# A minibinder for a DUF2262 domain-containing protein from Mucilaginibacter

Target sequence: MNLSFNAETGDFEGIATYNDKQYSMTLVDFEAEHMQKATDLATQINNWLNEGLESVKQFTATSLIKLKNESWLDEDQPLVSEDVFINTIELDGVLVFSDGSFEVYFDDNDLFWGHTIKVDIDQSFEIEGANLWG

Starting binder: QSLVEELKEVLKAAGKKKTELKKKAKKNGKIFHYFYAPLHYLQELQNGNPEEYEEKIAYFIYILKKLLQ

The predicted pose of the binder on its target:
């Protein structure tokens, strides 16, 4: 994992890959001299996502399918299945905190009219929740 | 229904603006760090009482319009 330090934001930043697709990774609340710690954590999280992303998508679909079908359909739009939901959202970015917790961001591809989905995951890799995020 | 339709229009406009900003960042090789406005109040529409939330909906529309400026 190749990170750079962005002096304007105080964050480490990089581009990671899942199944030949790119997503951004940002690590916040790290000291600038701790590049190796940030790199190790980013690598650990990327490795976890390569094995667990489909489970994260399933959790997200289960959590938000009712919201989609009850509040985010256009008048003539048919109901969306969980399988369609899962196959529509795409990994877009990850925000990592220095305590090891992180947020996974999915591009909604118009499921929620261009509004991003954020999934909160703790330092033990347990999913805490999925929510619409601006 | 005026407020609900206005909310939908503003939400779609906000989503389109965010999508444009994200595409621009990716096209220029930059990481998109800004998430447009915390929209956590959208979850309240899932289980809310519409009558109780009418003032909240109007306020939410106002906030979204300010962010679209």
């Amino acid at each position: 994992m190749n990170l750079s330090f962005n002096a304007e934001t105080g964050d480490f930043e990089g581009i990671a890959t899942y199944n030949d697709k790119q997503y951004s990774m940002t690590l916040v609340d790290f000291e600038a001299e701790h590049m190796q710690k940030a790199t190790d954590l980013a690598t650990q999280i990327n490795n976890w996502l390569n094995e667990g992303l489909e489970s994260v998508k399933q959790f997200t679909a289960t959590s938000l399918i009712k919201l989609k079908n009850e509040s985010w359909l256009d008048e003539d739009q048919p109901l969306v299945s969980e399988d369609v939901f899962i196959n529509t959202i795409e990994l877009d970015g990850v925000l990592v905190f220095s305590d090891g917790s992180f947020e996974v961001y999915f591009d909604d591809n118009d499921l929620f009219w261009g509004h991003t989905i954020k999934v909160d995951i703790d330092q033990s890799f347990e999913i805490e929740g999925a929510n619409l995020w601006g | 229904q005026s407020l609900v339709e206005e909310l939908k229009e503003v939400l779609k406009a906000a989503g389109k603006k965010k999508t444009e900003l994200k595409k621009k960042a990716k096209k220029n090789g930059k990481i998109f760090h800004y998430f447009y406005a915390p929209l956590h109040y959208l979850q309240e529409l899932q289980n809310g009482n519409p009558e109780e939330y009418e003032e909240k909906i109007a306020y939410f529309i106002y906030i979204l319009k300010k962010l679209l400026q």

All structures and outcomes here are computed predictions, with no measured affinities behind them.

## The binder's loop and first helix

We begin with L39S, in the binder's loop, where leucine rests against the target's H115 and G134. The candidate ranks higher and becomes the running best. The binder shifts, serine settles against the target's L132, and binder Y36 gains a hydrogen bond to target H115. A smaller side chain may let the loop sit more snugly.

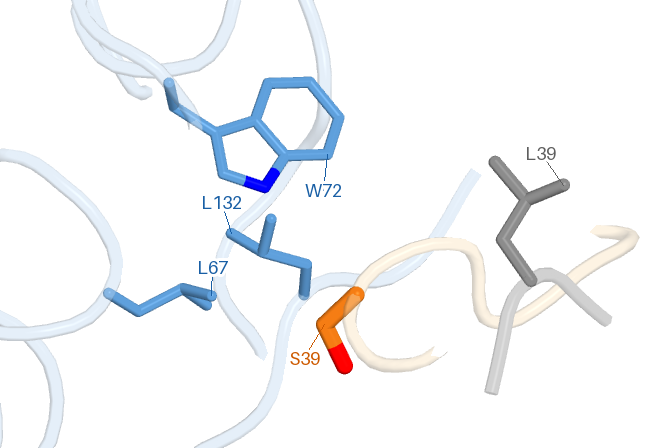
L39S near target L67, W72 and L132, with the old binder overlaid on the new pose, the old side chain gray, the new orange and target residues blue. Only one of the repeated predictions is pictured each time, with dashes for its possible hydrogen bonds; the description keeps to bonds found in a majority of the models.

Next comes K22E+I31V. K22, in the first helix, forms salt bridges with the target's D92 and D107, while loop residue I31 has no lasting contact. This is a large predicted loss, and the binder cannot be placed reliably. Glutamate facing aspartates suggests repulsion, though neither replacement is tested alone.

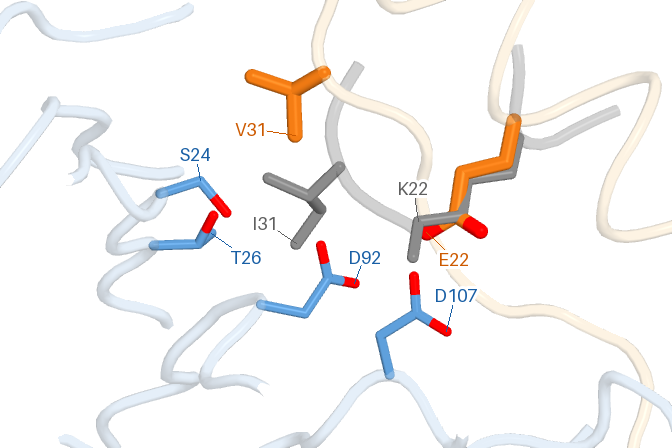
K22E+I31V with target S24, T26, D92 and D107.

In K18I+T19K, both replacements lie in the first helix. K18 hydrogen-bonds to the target's T116 and the backbone of G114 and G134; T19 has no steady partner. The pair is predicted to strengthen binding and is carried forward. I18 lies against G134, while K19 touches G114 and forms a salt bridge with target D110. Binder K22 and Y34 now hydrogen-bond to T116. The new charge pair and the nonpolar contact could both contribute.

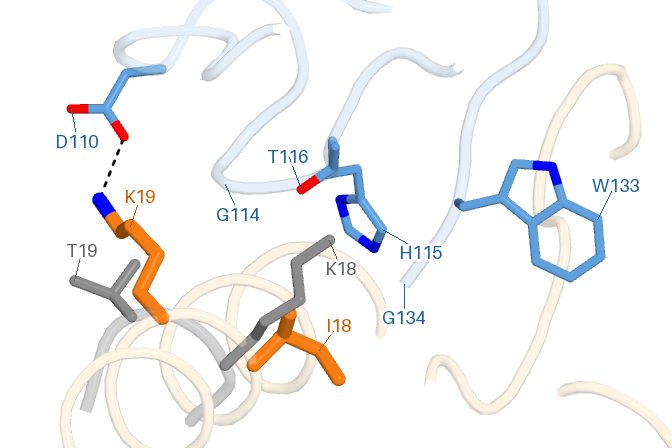
K18I+T19K with target D110, G114, H115, T116, W133 and G134.

Back in the loop, we try A37V+P38A. A37 touches the target's W133, and P38 nestles among W72, H115, L132 and W133. The candidate ranks far worse. The binder adopts a different pose, with V37 against target T26 and A38 lacking a stable contact. Losing proline's rigid ring may matter, but so may valine's extra bulk.

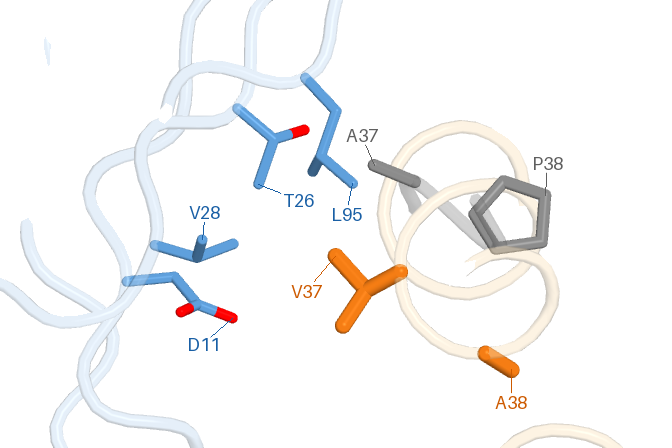
A37V+P38A near target D11, T26, V28 and L95, with the old binder overlaid on the new pose.

## Around the target's H115 and G134

Y36Q replaces a loop tyrosine that lies against the target's H115 and G134, hydrogen-bonding to the histidine and pairing backbone to backbone with the glycine. Predicted binding weakens sharply. Glutamine touches W133 instead, apparently unable to stand in for the ring. Binder L11 also trades its close packing with H115 for a backbone hydrogen bond.

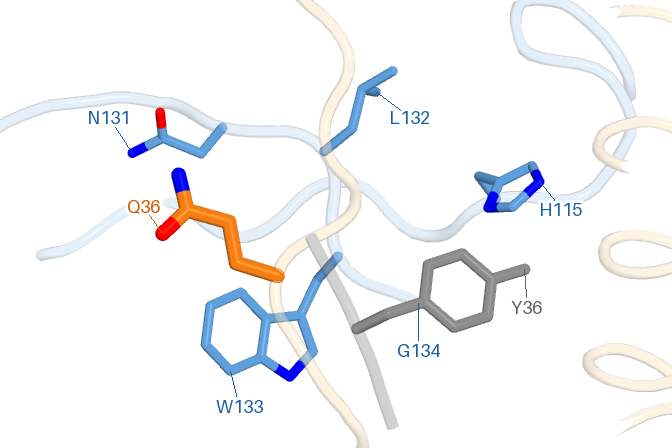
Y36Q with target H115, N131, L132, W133 and G134.

Y36Q+Q43I changes that tyrosine together with a second-helix glutamine, which hydrogen-bonds to the target's E70 and, through backbone, S71. The result ranks much lower than the running best. The pose shifts, Q36 meets W133, and I43 only grazes target N131. Y36Q alone could account for the drop.

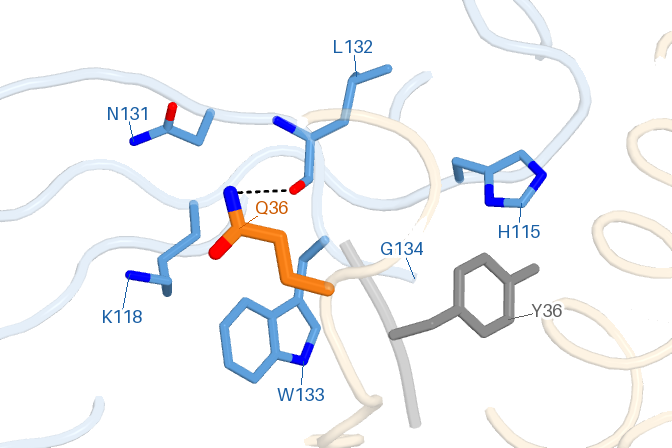
Y36Q with target H115, K118, N131, L132, W133 and G134.

I18Q+Y36Q replaces two binder residues that both touch the target's G134. We see a large predicted loss. Q18 keeps its contact and adds a hydrogen bond to the G134 backbone, while Q36 again moves to W133. The new bond does not appear to compensate, and its own effect remains unclear.

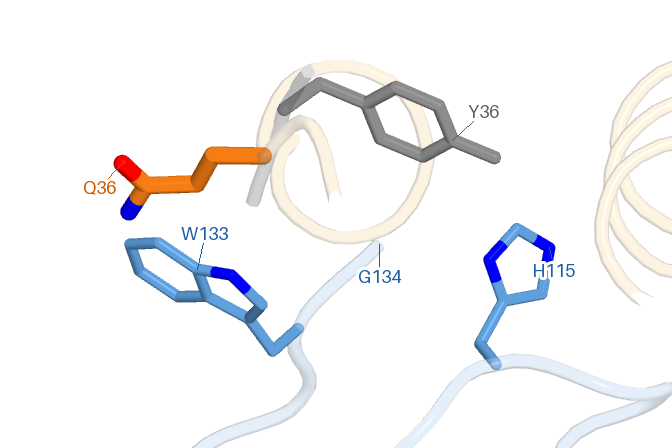
Y36Q with target H115, W133 and G134.

K8M alters a first-helix lysine lying against the target's W113. This candidate ranks far lower. Methionine still touches W113, so the local contact explains little. Elsewhere, binder L11 and Y36 lose their packing with target H115, and Y36 its hydrogen bond, which suggests an indirect cost.

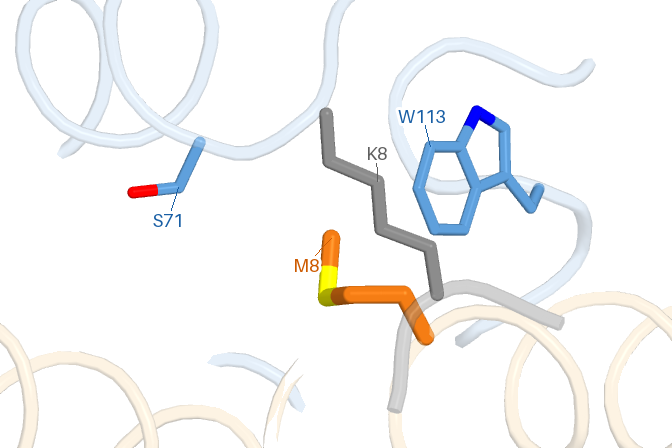
K8M with target S71 and W113.

Y36F removes just the hydroxyl from the tyrosine that contacts the target's H115 and G134. It is predicted to weaken binding greatly. Phenylalanine preserves the G134 contacts but loses those with H115. An aromatic ring alone seems insufficient; the hydroxyl probably holds it against the histidine.

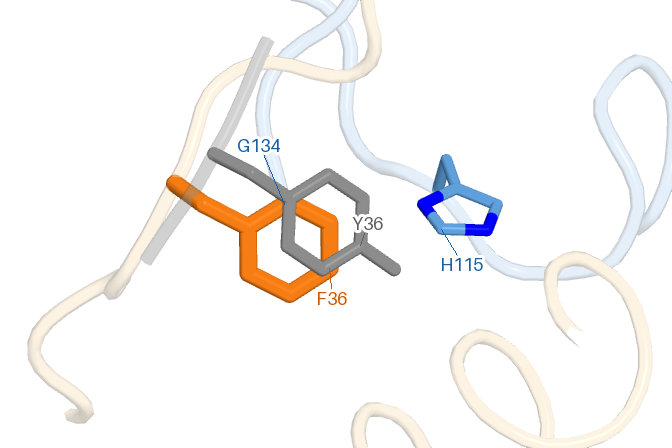
Y36F with target H115 and G134.

With I18M, we replace the isoleucine beside the target's G134. The ranking is essentially unchanged, and the running best keeps isoleucine. Methionine makes the same contact, suggesting that this spot accepts nonpolar side chains of different shapes.

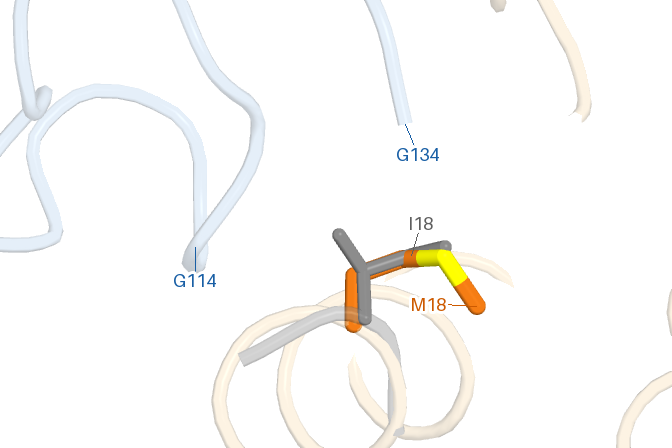
I18M with target G114 and G134.

## Facing the target's aromatic residues

L11M+Y36V involves the first-helix leucine that sits against the target's W72, W113 and H115, and the tyrosine at H115 and G134. It ranks much worse, and no dependable binding position emerges. Valine lacks both the ring and the hydroxyl, a plausible cause, although methionine's share is unknown.

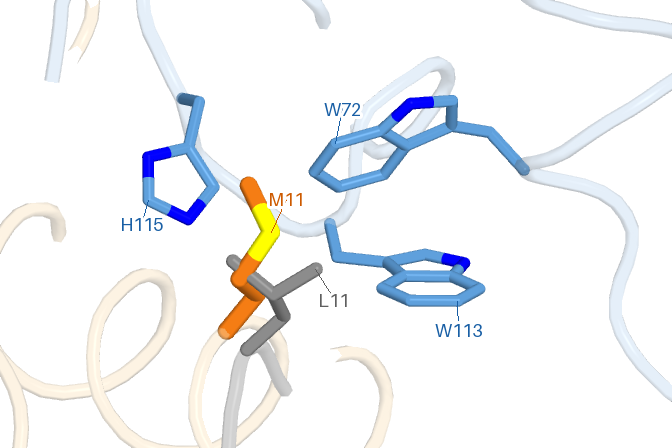
L11M with target W72, W113 and H115.

L11M+Y34F pairs the same leucine replacement with another in the loop. Y34 contacts the target's Y105, T116, W133 and G134, and hydrogen-bonds to T116. The predicted loss is large, with the placement again uncertain. Phenylalanine cannot supply the hydroxyl's bond, but L11M appears in both candidates, so we cannot single out either change.

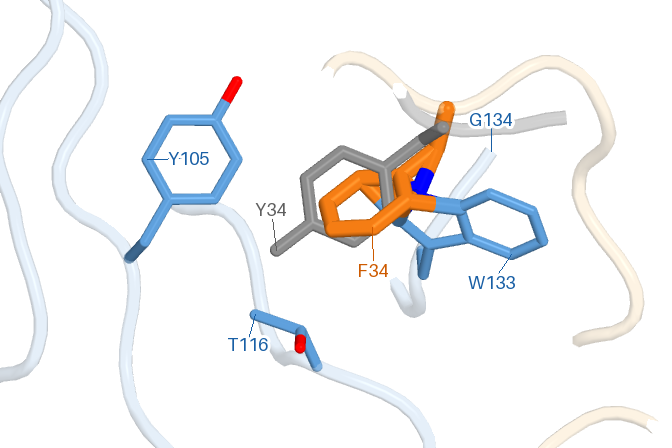
Y34F with target Y105, T116, W133 and G134.

## Along the loop and neighbouring helices

I31R replaces a loop residue that only brushes the target's D11, E13 and T26. It brings a predicted gain and joins the running best. Arginine forms a salt bridge with D11. Its length and positive charge likely suit an acidic patch that isoleucine scarcely uses.

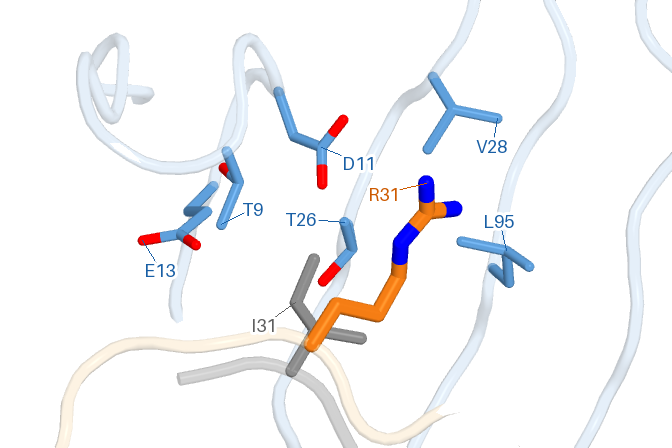
I31R with target T9, D11, E13, T26, V28 and L95.

Now consider S39I. In the running best, this serine touches the target's L132, hydrogen-bonds to its backbone, and makes a backbone hydrogen bond with W72. The candidate ranks far worse. Isoleucine contacts W72, H115 and L132 but makes neither bond, and binder L11 and Y34 lose some packing. As with the original leucine, a bulky nonpolar group seems to suit this spot less well than serine.

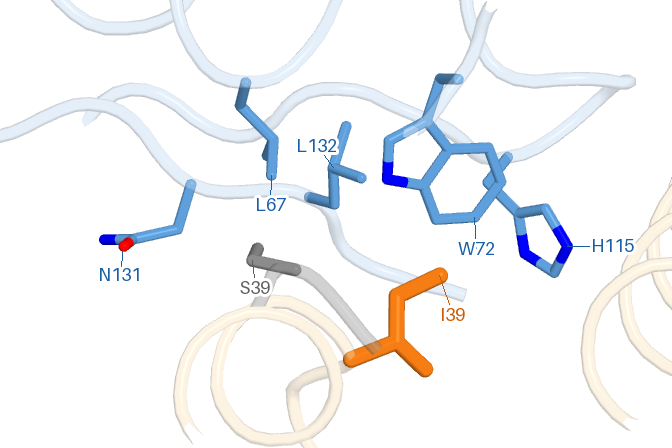
S39I with target L67, W72, H115, N131 and L132.

Y36Q+Q43I returns, now with R31 present. Y36 still engages the target's H115 and G134, while Q43 only skims E70 and S71. The pair ranks far below the running best. Q36 touches W133 and I43 has no consistent partner, so the missing tyrosine is the likelier cause.

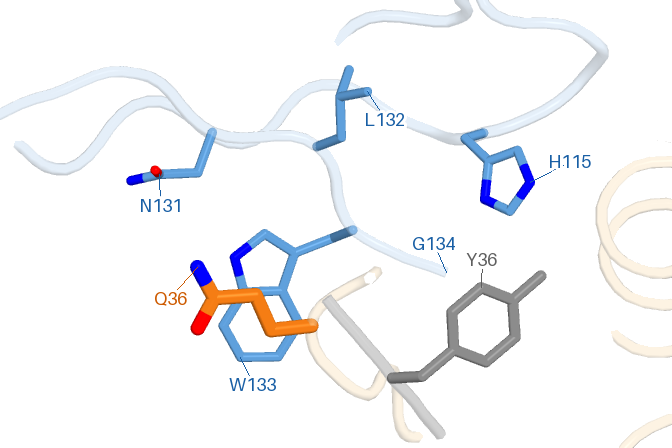
Y36Q with target H115, N131, L132, W133 and G134.

Y36Q is then tried alone on this background, replacing the tyrosine at the target's H115 and G134. Binding is predicted to weaken substantially. Glutamine again turns to W133, while binder Y34 loses its hydrogen bond to T116 and P38 its contact with W72. The tyrosine appears to help position its neighbours.

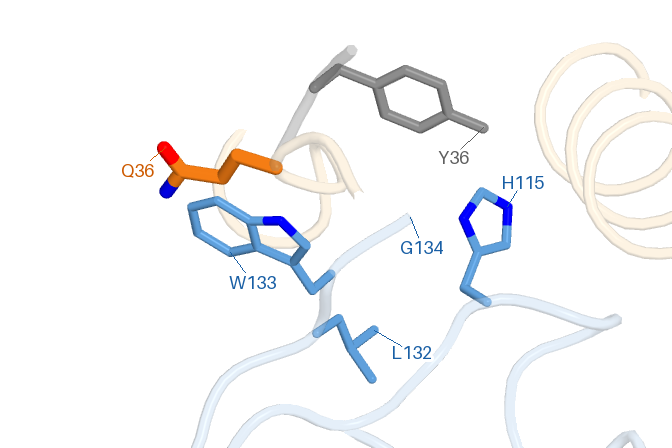
Y36Q with target H115, L132, W133 and G134.

I18N puts a short polar side chain in place of the isoleucine against the target's G134. It ranks much lower. Asparagine keeps that contact and hydrogen-bonds to T116 and the G114 backbone, much as the original lysine does. Meanwhile, binder Y34 loses its bond to T116, and S39 its bond to W72. A polar residue here may compete with Y34, so new hydrogen bonds need not help.

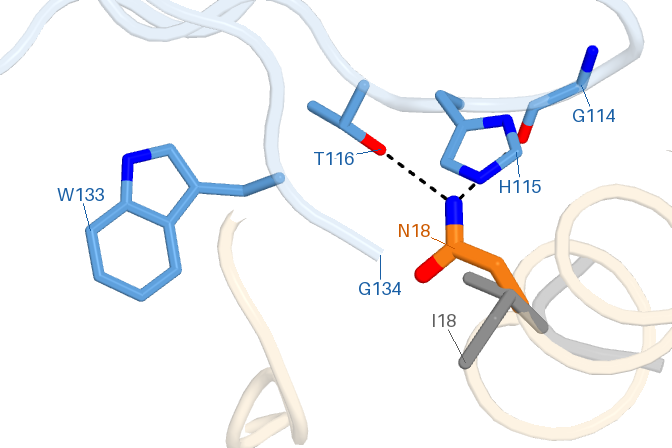
I18N with target G114, H115, T116, W133 and G134.

## What this target wants from a binder

The overall best design carries K18I+T19K+I31R+L39S. It ranks far higher than the start, and its interface is predicted with confidence.

Final binder: QSLVEELKEVLKAAGKKIKELKKKAKKNGKRFHYFYAPSHYLQELQNGNPEEYEEKIAYFIYILKKLLQ

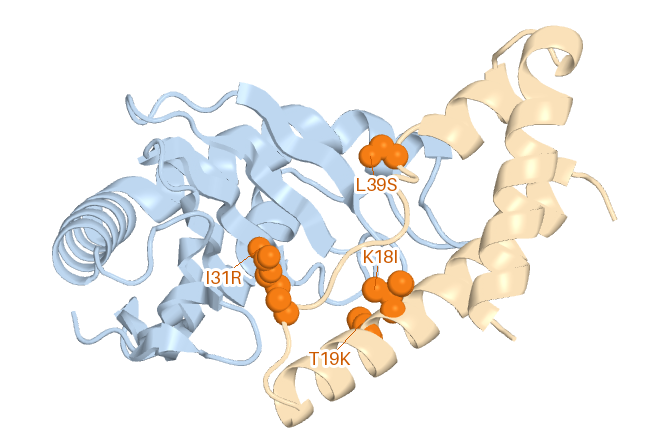
The whole final complex, with the target pale blue, the binder pale orange and side chains that differ from the start as orange spheres.

The predictions favor a binder loop, Y34 through S39, fitted closely to the target's H115, T116 and L132 through G134. Position 36 has the clearest need: tyrosine, with both ring and hydroxyl. Position 39 does best with small, polar serine. Y34, A37 and P38 look worth keeping, though they are changed only in pairs.

In the first helix, the predictions favor lysine at 8 and leucine at 11 against the target's W113, the latter on paired evidence only. Position 18 prefers a nonpolar side chain, isoleucine or methionine. Positive residues meet the target's aspartates: binder K12 with D74, K19 with D110, K22 with D92 and loop R31 with D11. Among these, only R31 has its predicted benefit isolated.

The modelled results argue against bulky nonpolar residues at 39, asparagine at 18, methionine at 8, replacing Y36, and probably negative charge at 22. A recurring warning sign is the binder's L11 losing its packing against the target's H115, even when the replacement lies elsewhere.